Designing a nanobody against ribosomal protein eL38

The target was large ribosomal subunit protein eL38, from Euteleostomi: MFQPRSPRLVAMPRKIEEIKDFLLTARRKDAKSVKIKKNKDNVKFKVRCSRYLYTLVITDKEKAEKLKQSLPPGLAVKELK

The starting nanobody, numbered sequentially along the chain rather than by an antibody scheme, was: QVQLVESGGGLVQAGASLRLSCAASGSAAGSDDNEVGWYRQAPGKQRELVAAIESDDIDKNYADSVKGRFTISRDRAKNMVYLQMNSLKPEDTAVYYCNFEYVSGSSAEDSWGQGTQVTVSS

Every structure and outcome here was computed, and statements about binding describe the quality of a predicted interface that no experiment has checked.

1. The first round changed the binder's Asp59 to Asn and Asn61 to Phe in CDR2, and Val103 to Tyr in CDR3. The variant was predicted to bind worse than the template, meaning the best design so far, here the starting one. Asp59 had formed a salt bridge with the target's Lys78, Asn61 had hydrogen-bonded to its Lys35, and Val103 had rested on its Val57. The variant could not be placed reliably, so any of these changes might have been responsible.

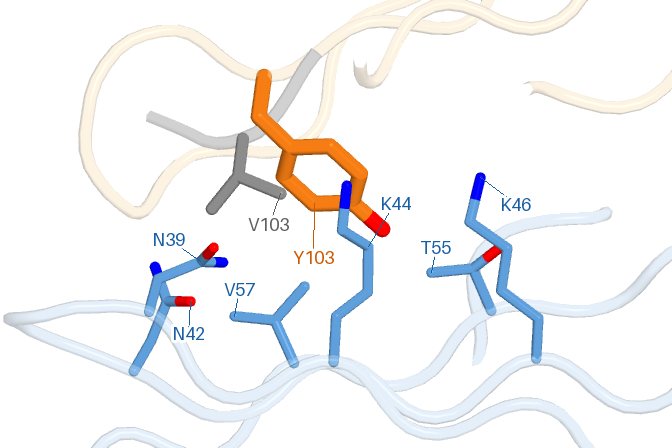
Val103 to Tyr near the target's Asn42, Lys44 and Val57, with the old side chain in gray, the new one in orange and target residues in blue. Dashes in these pictures mark polar contacts in a single prediction; the text goes by what most predictions agree on, which may be fewer bonds.

2. Glu35 to Asp, alone in CDR1, was disfavored by the calculation. The glutamate had paired with the target's Lys44 and Lys46, and no dependable pose emerged with aspartate. Aspartate keeps the charge but is one carbon shorter, which suggested that reach mattered here.

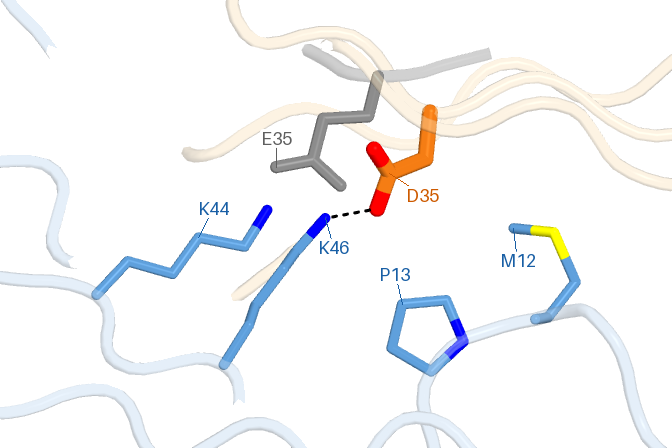
Glu35 to Asp beside the target's Lys44 and Lys46.

3. Next came Asp33 to Met, Asp56 to Asn and Gly105 to Asp, one in each CDR. This design ranked worse. Asp33 had made a hydrogen bond to the target's Asn39 and a salt bridge to its Lys44, both poor jobs for methionine. Asp56 had only grazed the target's Leu80, while Gly105 had bonded through its backbone to the target's Asn42. The variant's position was too uncertain to show new contacts.

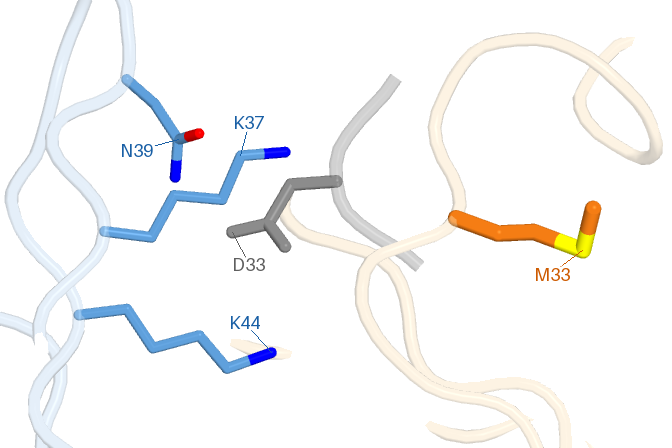
Asp33 to Met with the target's Lys37, Asn39 and Lys44.

4. With Asp33 to Glu, Gly105 to Met and Glu109 to Asp, the nanobody was less likely to bind, by the model. Both acidic swaps preserved charge, and Glu109 had hardly reached the target's Lys15 anyway. A longer side chain at 33 might have upset the fit against the target's Asn39, or losing glycine might have strained the loop beside its Asn42. No trustworthy pose was available to decide.

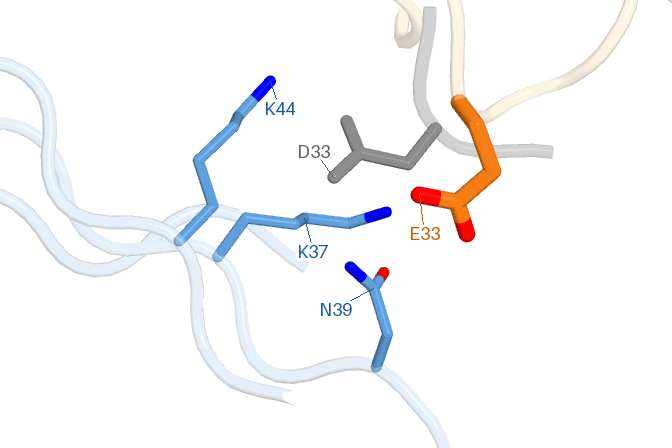
Asp33 to Glu near the target's Asn39 and Lys44, with the variant overlaid on the template's pose.

5. The single mutation Val103 to Trp was predicted to bind more weakly. Valine had made a compact hydrophobic contact with the target's Val57, and the tryptophan variant found no convincing placement. The large ring was probably too bulky for this spot, as the tyrosine of round 1 may also have been.

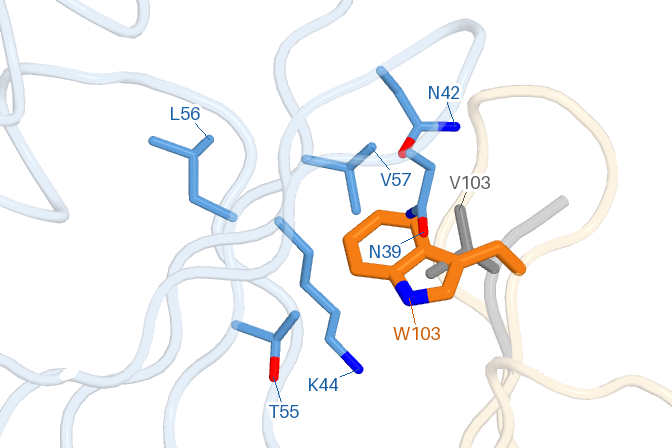
Val103 to Trp near the target's Lys44, Thr55 and Val57, superimposed on the template's pose.

6. In CDR3, Glu101 to Asp, Ser106 to Gly and Ala108 to Ser together ranked worse. Glu101 had formed a salt bridge with the target's Lys46 and a hydrogen bond with its Thr55, against which Ala108 had also packed. Ser106 had been marginal. The new pose was unreliable, but shortening a well-connected glutamate was a plausible cost, echoing round 2.

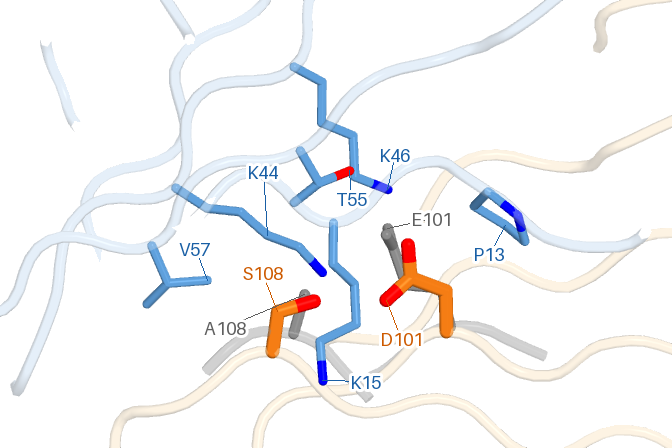
Glu101 to Asp and Ala108 to Ser around the target's Lys46, Thr55 and Val57.

7. Ser104 to Tyr, Ser106 to Pro and Ser107 to Tyr, all in CDR3, gave a design the calculation disfavored. These serines had at most brushed the target's Val57 and Thr59, so lost contacts did not explain why the variant had no clear pose. Proline and bulky rings may have reshaped the loop.

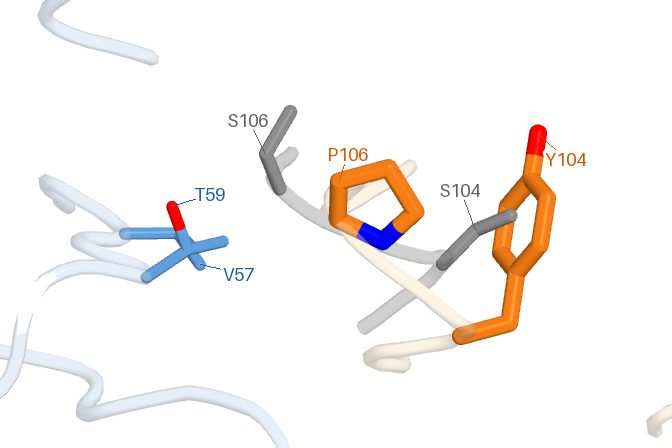
Ser104 to Tyr and Ser106 to Pro by the target's Val57 and Thr59, shown on the template's pose.

8. Pairing Val103 to Ala with Ser106 to Asp led to weaker predicted binding, and the model could not settle on a complex. Alanine offered less surface to the target's Val57, and aspartate put a charge where serine had skimmed that same hydrophobic residue. Either could have hurt.

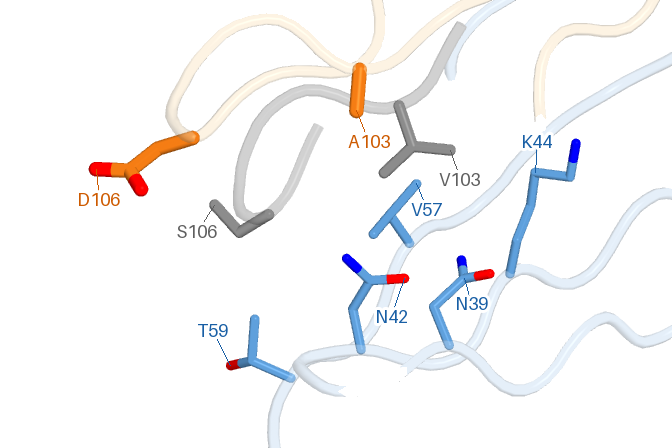
Val103 to Ala and Ser106 to Asp near the target's Val57 and Thr59, overlaid on the template's pose.

9. Asp33 to Glu returned, now with Ser107 to Glu and Asp110 to Ser in CDR3. The combination was predicted to bind worse. Of the original residues, only Asp33 had been firmly engaged, with the target's Asn39 and Lys44. That made it a suspect, though the variant's placement was too doubtful to confirm it.

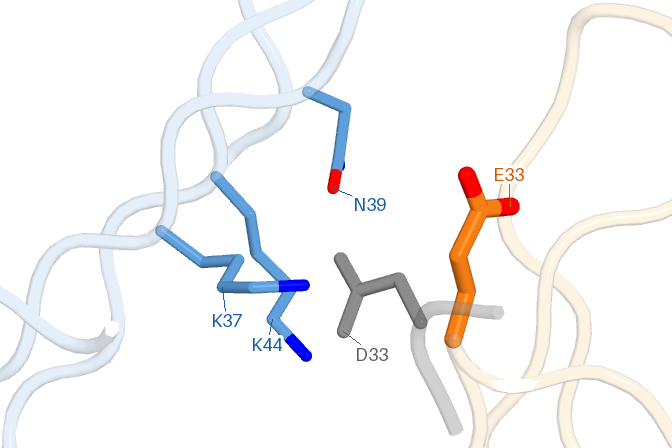
Asp33 to Glu with the target's Lys37, Asn39 and Lys44, the variant superimposed on the template's pose.

10. Asn61 to Phe was combined with Asp110 to Trp. This design was predicted to bind better and became the template. Asp110 had lacked a steady partner, whereas the tryptophan lay against the target's Arg14, Lys15 and Thr55. Arginine and lysine have long hydrocarbon stems, which can make a good bed for an aromatic ring. Phe61 gave up the hydrogen bond to the target's Lys35 and just reached its Arg48. The pose shifted, so that the binder's Asp59 paired with that Lys35, while its Glu35 and Glu54 lost salt bridges to the target's Lys44 and Lys46, respectively. Tryptophan looked the likelier contributor, but it was never tested alone.

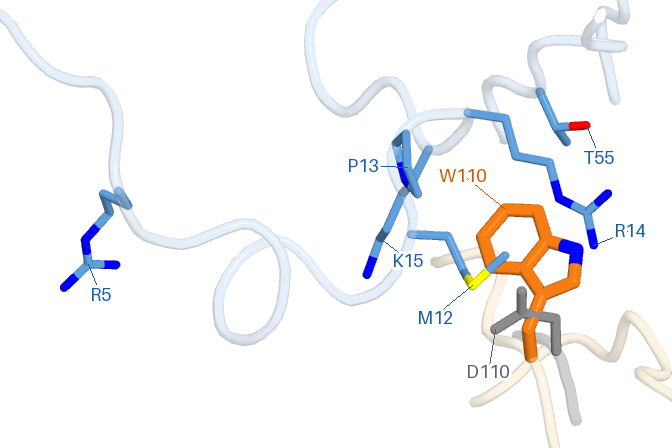
Asp110 to Trp among the target's Pro13, Arg14, Lys15 and Thr55.

11. Asp32 to Thr and Asp33 to Glu in CDR1, with Asn99 to Ser in CDR3, ranked worse than the new template. Glu33 kept a backbone hydrogen bond to the target's Lys44, but lost the salt bridge to it and the hydrogen bond to its Asn39. Thr32 dropped a faint contact with the target's Lys37, and position 99 had no steady partner either way. The binder's Glu54 regained the target's Lys46 and its Phe61 packed against the target's Arg48, but these gains apparently did not compensate.

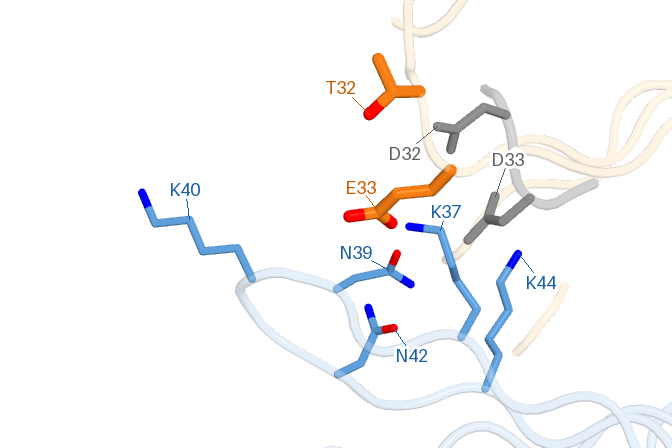
Asp33 to Glu and Asp32 to Thr beside the target's Lys37, Asn39 and Lys44.

12. Val103 to Thr, made alone, was predicted to bind far more tightly and was carried forward. In this pose valine had only grazed the target's Asn42 and Lys44, and threonine formed a hydrogen bond with that lysine. Threonine has nearly the shape of valine, with a hydroxyl in place of one methyl, so it seemed to add a polar contact without needing more room.

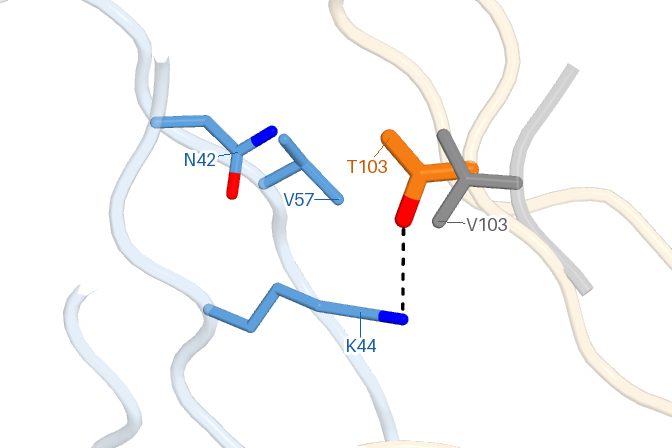
Val103 to Thr with the target's Asn42, Lys44 and Val57.

13. The mutations Asp33 to Gln, Asp59 to His and Ala108 to Val were favored by the calculation, and all passed into the template. Gln33 gave up aspartate's bonds, including the salt bridge to the target's Lys44, and instead packed on its Asn39 and hydrogen-bonded to its Asn42. Amides suit one another because each can both donate and accept hydrogen bonds. His59 traded a salt bridge with the target's Lys35 for packing on its Leu80. Val108 lay against the target's Lys15 and Val57, where alanine had touched its Thr55.

The pose moved again. The binder's Glu35 exchanged the target's Arg14 and Arg48 for its Lys35 and Lys46, the binder's Asp32 lost the target's Lys37, and framework Tyr39 bonded to the backbone of the target's Ala11. No single mutation could be credited, but evidently not every acid was needed against this basic target.

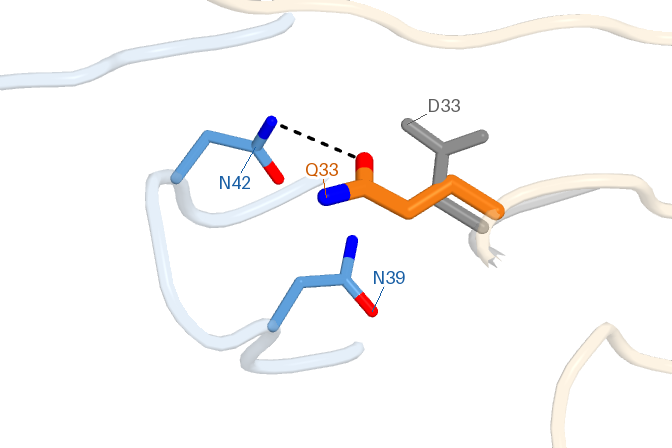
Asp33 to Gln with the target's Asn39 and Asn42, the earlier binder overlaid on the variant's pose.

14. After Thr103 to Val, Ser106 to Trp and Ser107 to Gln, the nanobody was far less likely to bind, by the model. Thr103 had by now come to rest on the target's Val57, and the serines had lightly touched its Lys15, with Ser106 also near its Val57 and Thr59. No credible pose remained. Valine should have suited the contact with Val57, so crowding from the larger residues at 106 and 107 was a reasonable guess.

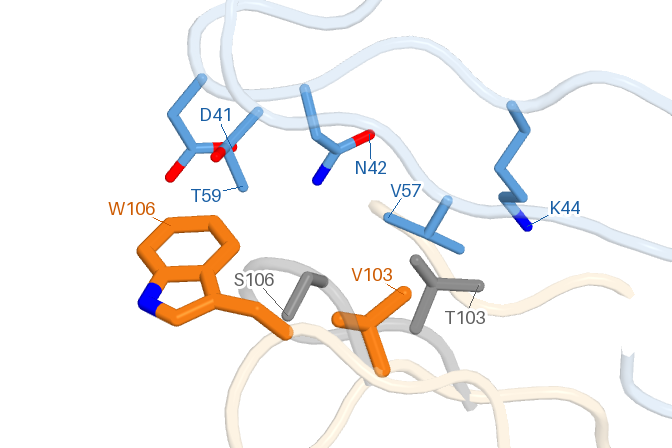
Ser106 to Trp and Thr103 to Val near the target's Asn42, Val57 and Thr59.

15. Ser55 to Gly in CDR2, with Ser107 to Asp, left predicted binding about the same, and the template was kept. Asp107 gained a salt bridge to the target's Lys15, while Gly55 lost weak contacts with its Lys37 and Asn39. The effects may have cancelled, or the new ion pair may have been worth little, as is common where water competes for the charges.

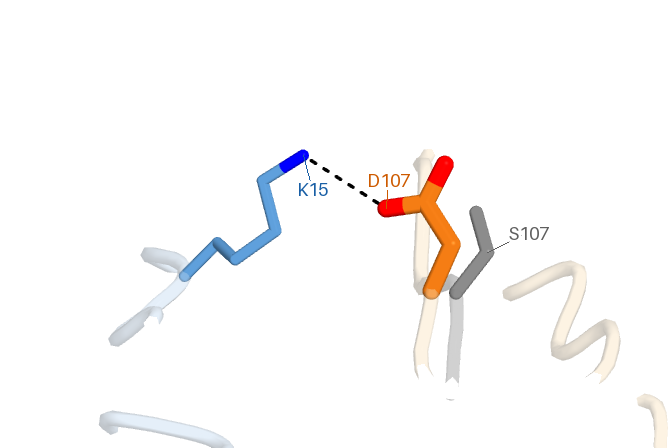
Ser107 to Asp next to the target's Lys15.

16. Val36 to Met in CDR1 and Ala52 to Leu in CDR2 accompanied Thr103 to Val. The design ranked better and replaced the template. Met36 made no steady contact, Leu52 just reached the target's Leu53, and Val103 packed on the target's Val57 as threonine had. The clearer gains were elsewhere: the binder's Glu54 packed on the target's Lys35 and paired with its Lys44, and the binder's Phe61 settled on the target's Arg48. The larger side chains may have helped indirectly, by adjusting their neighbors. Valine was clearly acceptable at 103 in this pose, which pointed toward the serine replacements as the trouble in round 14.

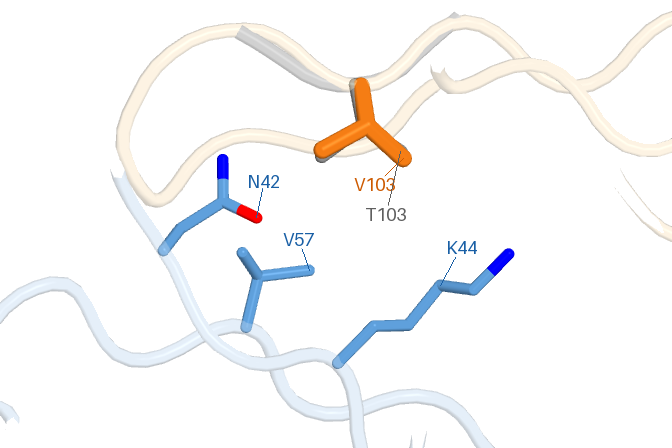
Thr103 to Val among the target's Asn42, Lys44 and Val57.

17. Gln33 to Ser, Leu52 to Ile and His59 to Ile were disfavored by the calculation. The isoleucines kept the existing contacts with the target's Leu53 and Leu80. Serine, however, lost glutamine's hydrogen bonds to the target's Asn39 and Asn42, probably because it was too short. The binder's Glu35 took over the target's Lys44 from Glu54, and framework Glu48 met the target's Val10. Position 33 showed the clearest loss, although it was not isolated.

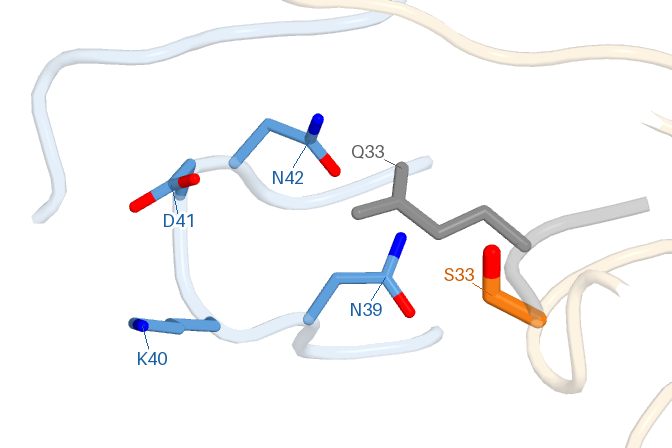
Gln33 to Ser near the target's Asn39 and Asn42.

18. Glu54 to Leu, Glu101 to Leu and Gly105 to Leu produced a design predicted to bind far worse. Glu54 had formed salt bridges with the target's Lys35 and Lys44, Glu101 with its Lys44 and Lys46, and Gly105 had held its Asn42 through the backbone. The variant could not be positioned with any certainty. Leucine cannot balance a lysine's charge, so the lost glutamates were a likely cause, though replacing the glycine may have contributed.

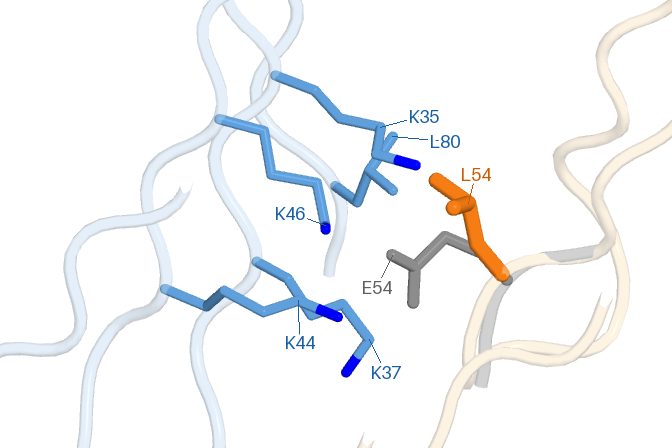
Glu54 to Leu facing the target's Lys35, Lys44, Lys46 and Leu80, shown on the template's pose.

The best design overall came from round 16. It ranked far better than the start, and its interface was predicted with confidence. It carried Gln33, Met36, Leu52, His59, Phe61, Val108 and Trp110, with position 103 back at its original valine.

Its sequence was: QVQLVESGGGLVQAGASLRLSCAASGSAAGSDQNEMGWYRQAPGKQRELVALIESDDIHKFYADSVKGRFTISRDRAKNMVYLQMNSLKPEDTAVYYCNFEYVSGSSVEWSWGQGTQVTVSS

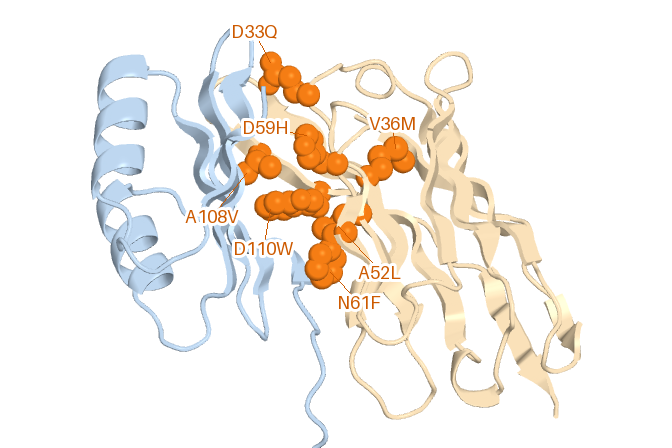
The whole final complex, with the target in pale blue, the binder in pale orange and the side chains that differ from the start as orange spheres.

Against this target, the predictions favored acids placed to reach the lysines on its strands. The binder's Glu35, Glu54 and Glu101 together engaged the target's Lys35, Lys44 and Lys46. Beside them, a neutral amide at binder position 33 and the backbone of Gly105 met the target's Asn39 and Asn42.

Around that polar center, the favored designs added packing. Aromatic Trp110 covered the target's Pro13, Arg14, Lys15 and Thr55, Phe61 lay on its Leu9 and Arg48, and His59 rested on its Leu80. The target's Val57 took small branched side chains from binder positions 103 and 108, with the choice of valine or threonine at 103 apparently depending on the pose. Framework residues Tyr39, Arg47, Glu48, Leu49 and Trp112, none of them varied, held the target's stretch from Arg8 to Pro13.

The predictions argued against shortening the binder's Glu35 or putting a large ring at 103. Less certainly, since these mutations came in groups, they also disfavored shortening Glu101, making Glu54 and Glu101 hydrophobic, replacing Gly105, crowding the CDR3 serines, and placing glutamate, methionine or serine at 33. Where the binder's charges sat appeared to matter more than how many it had.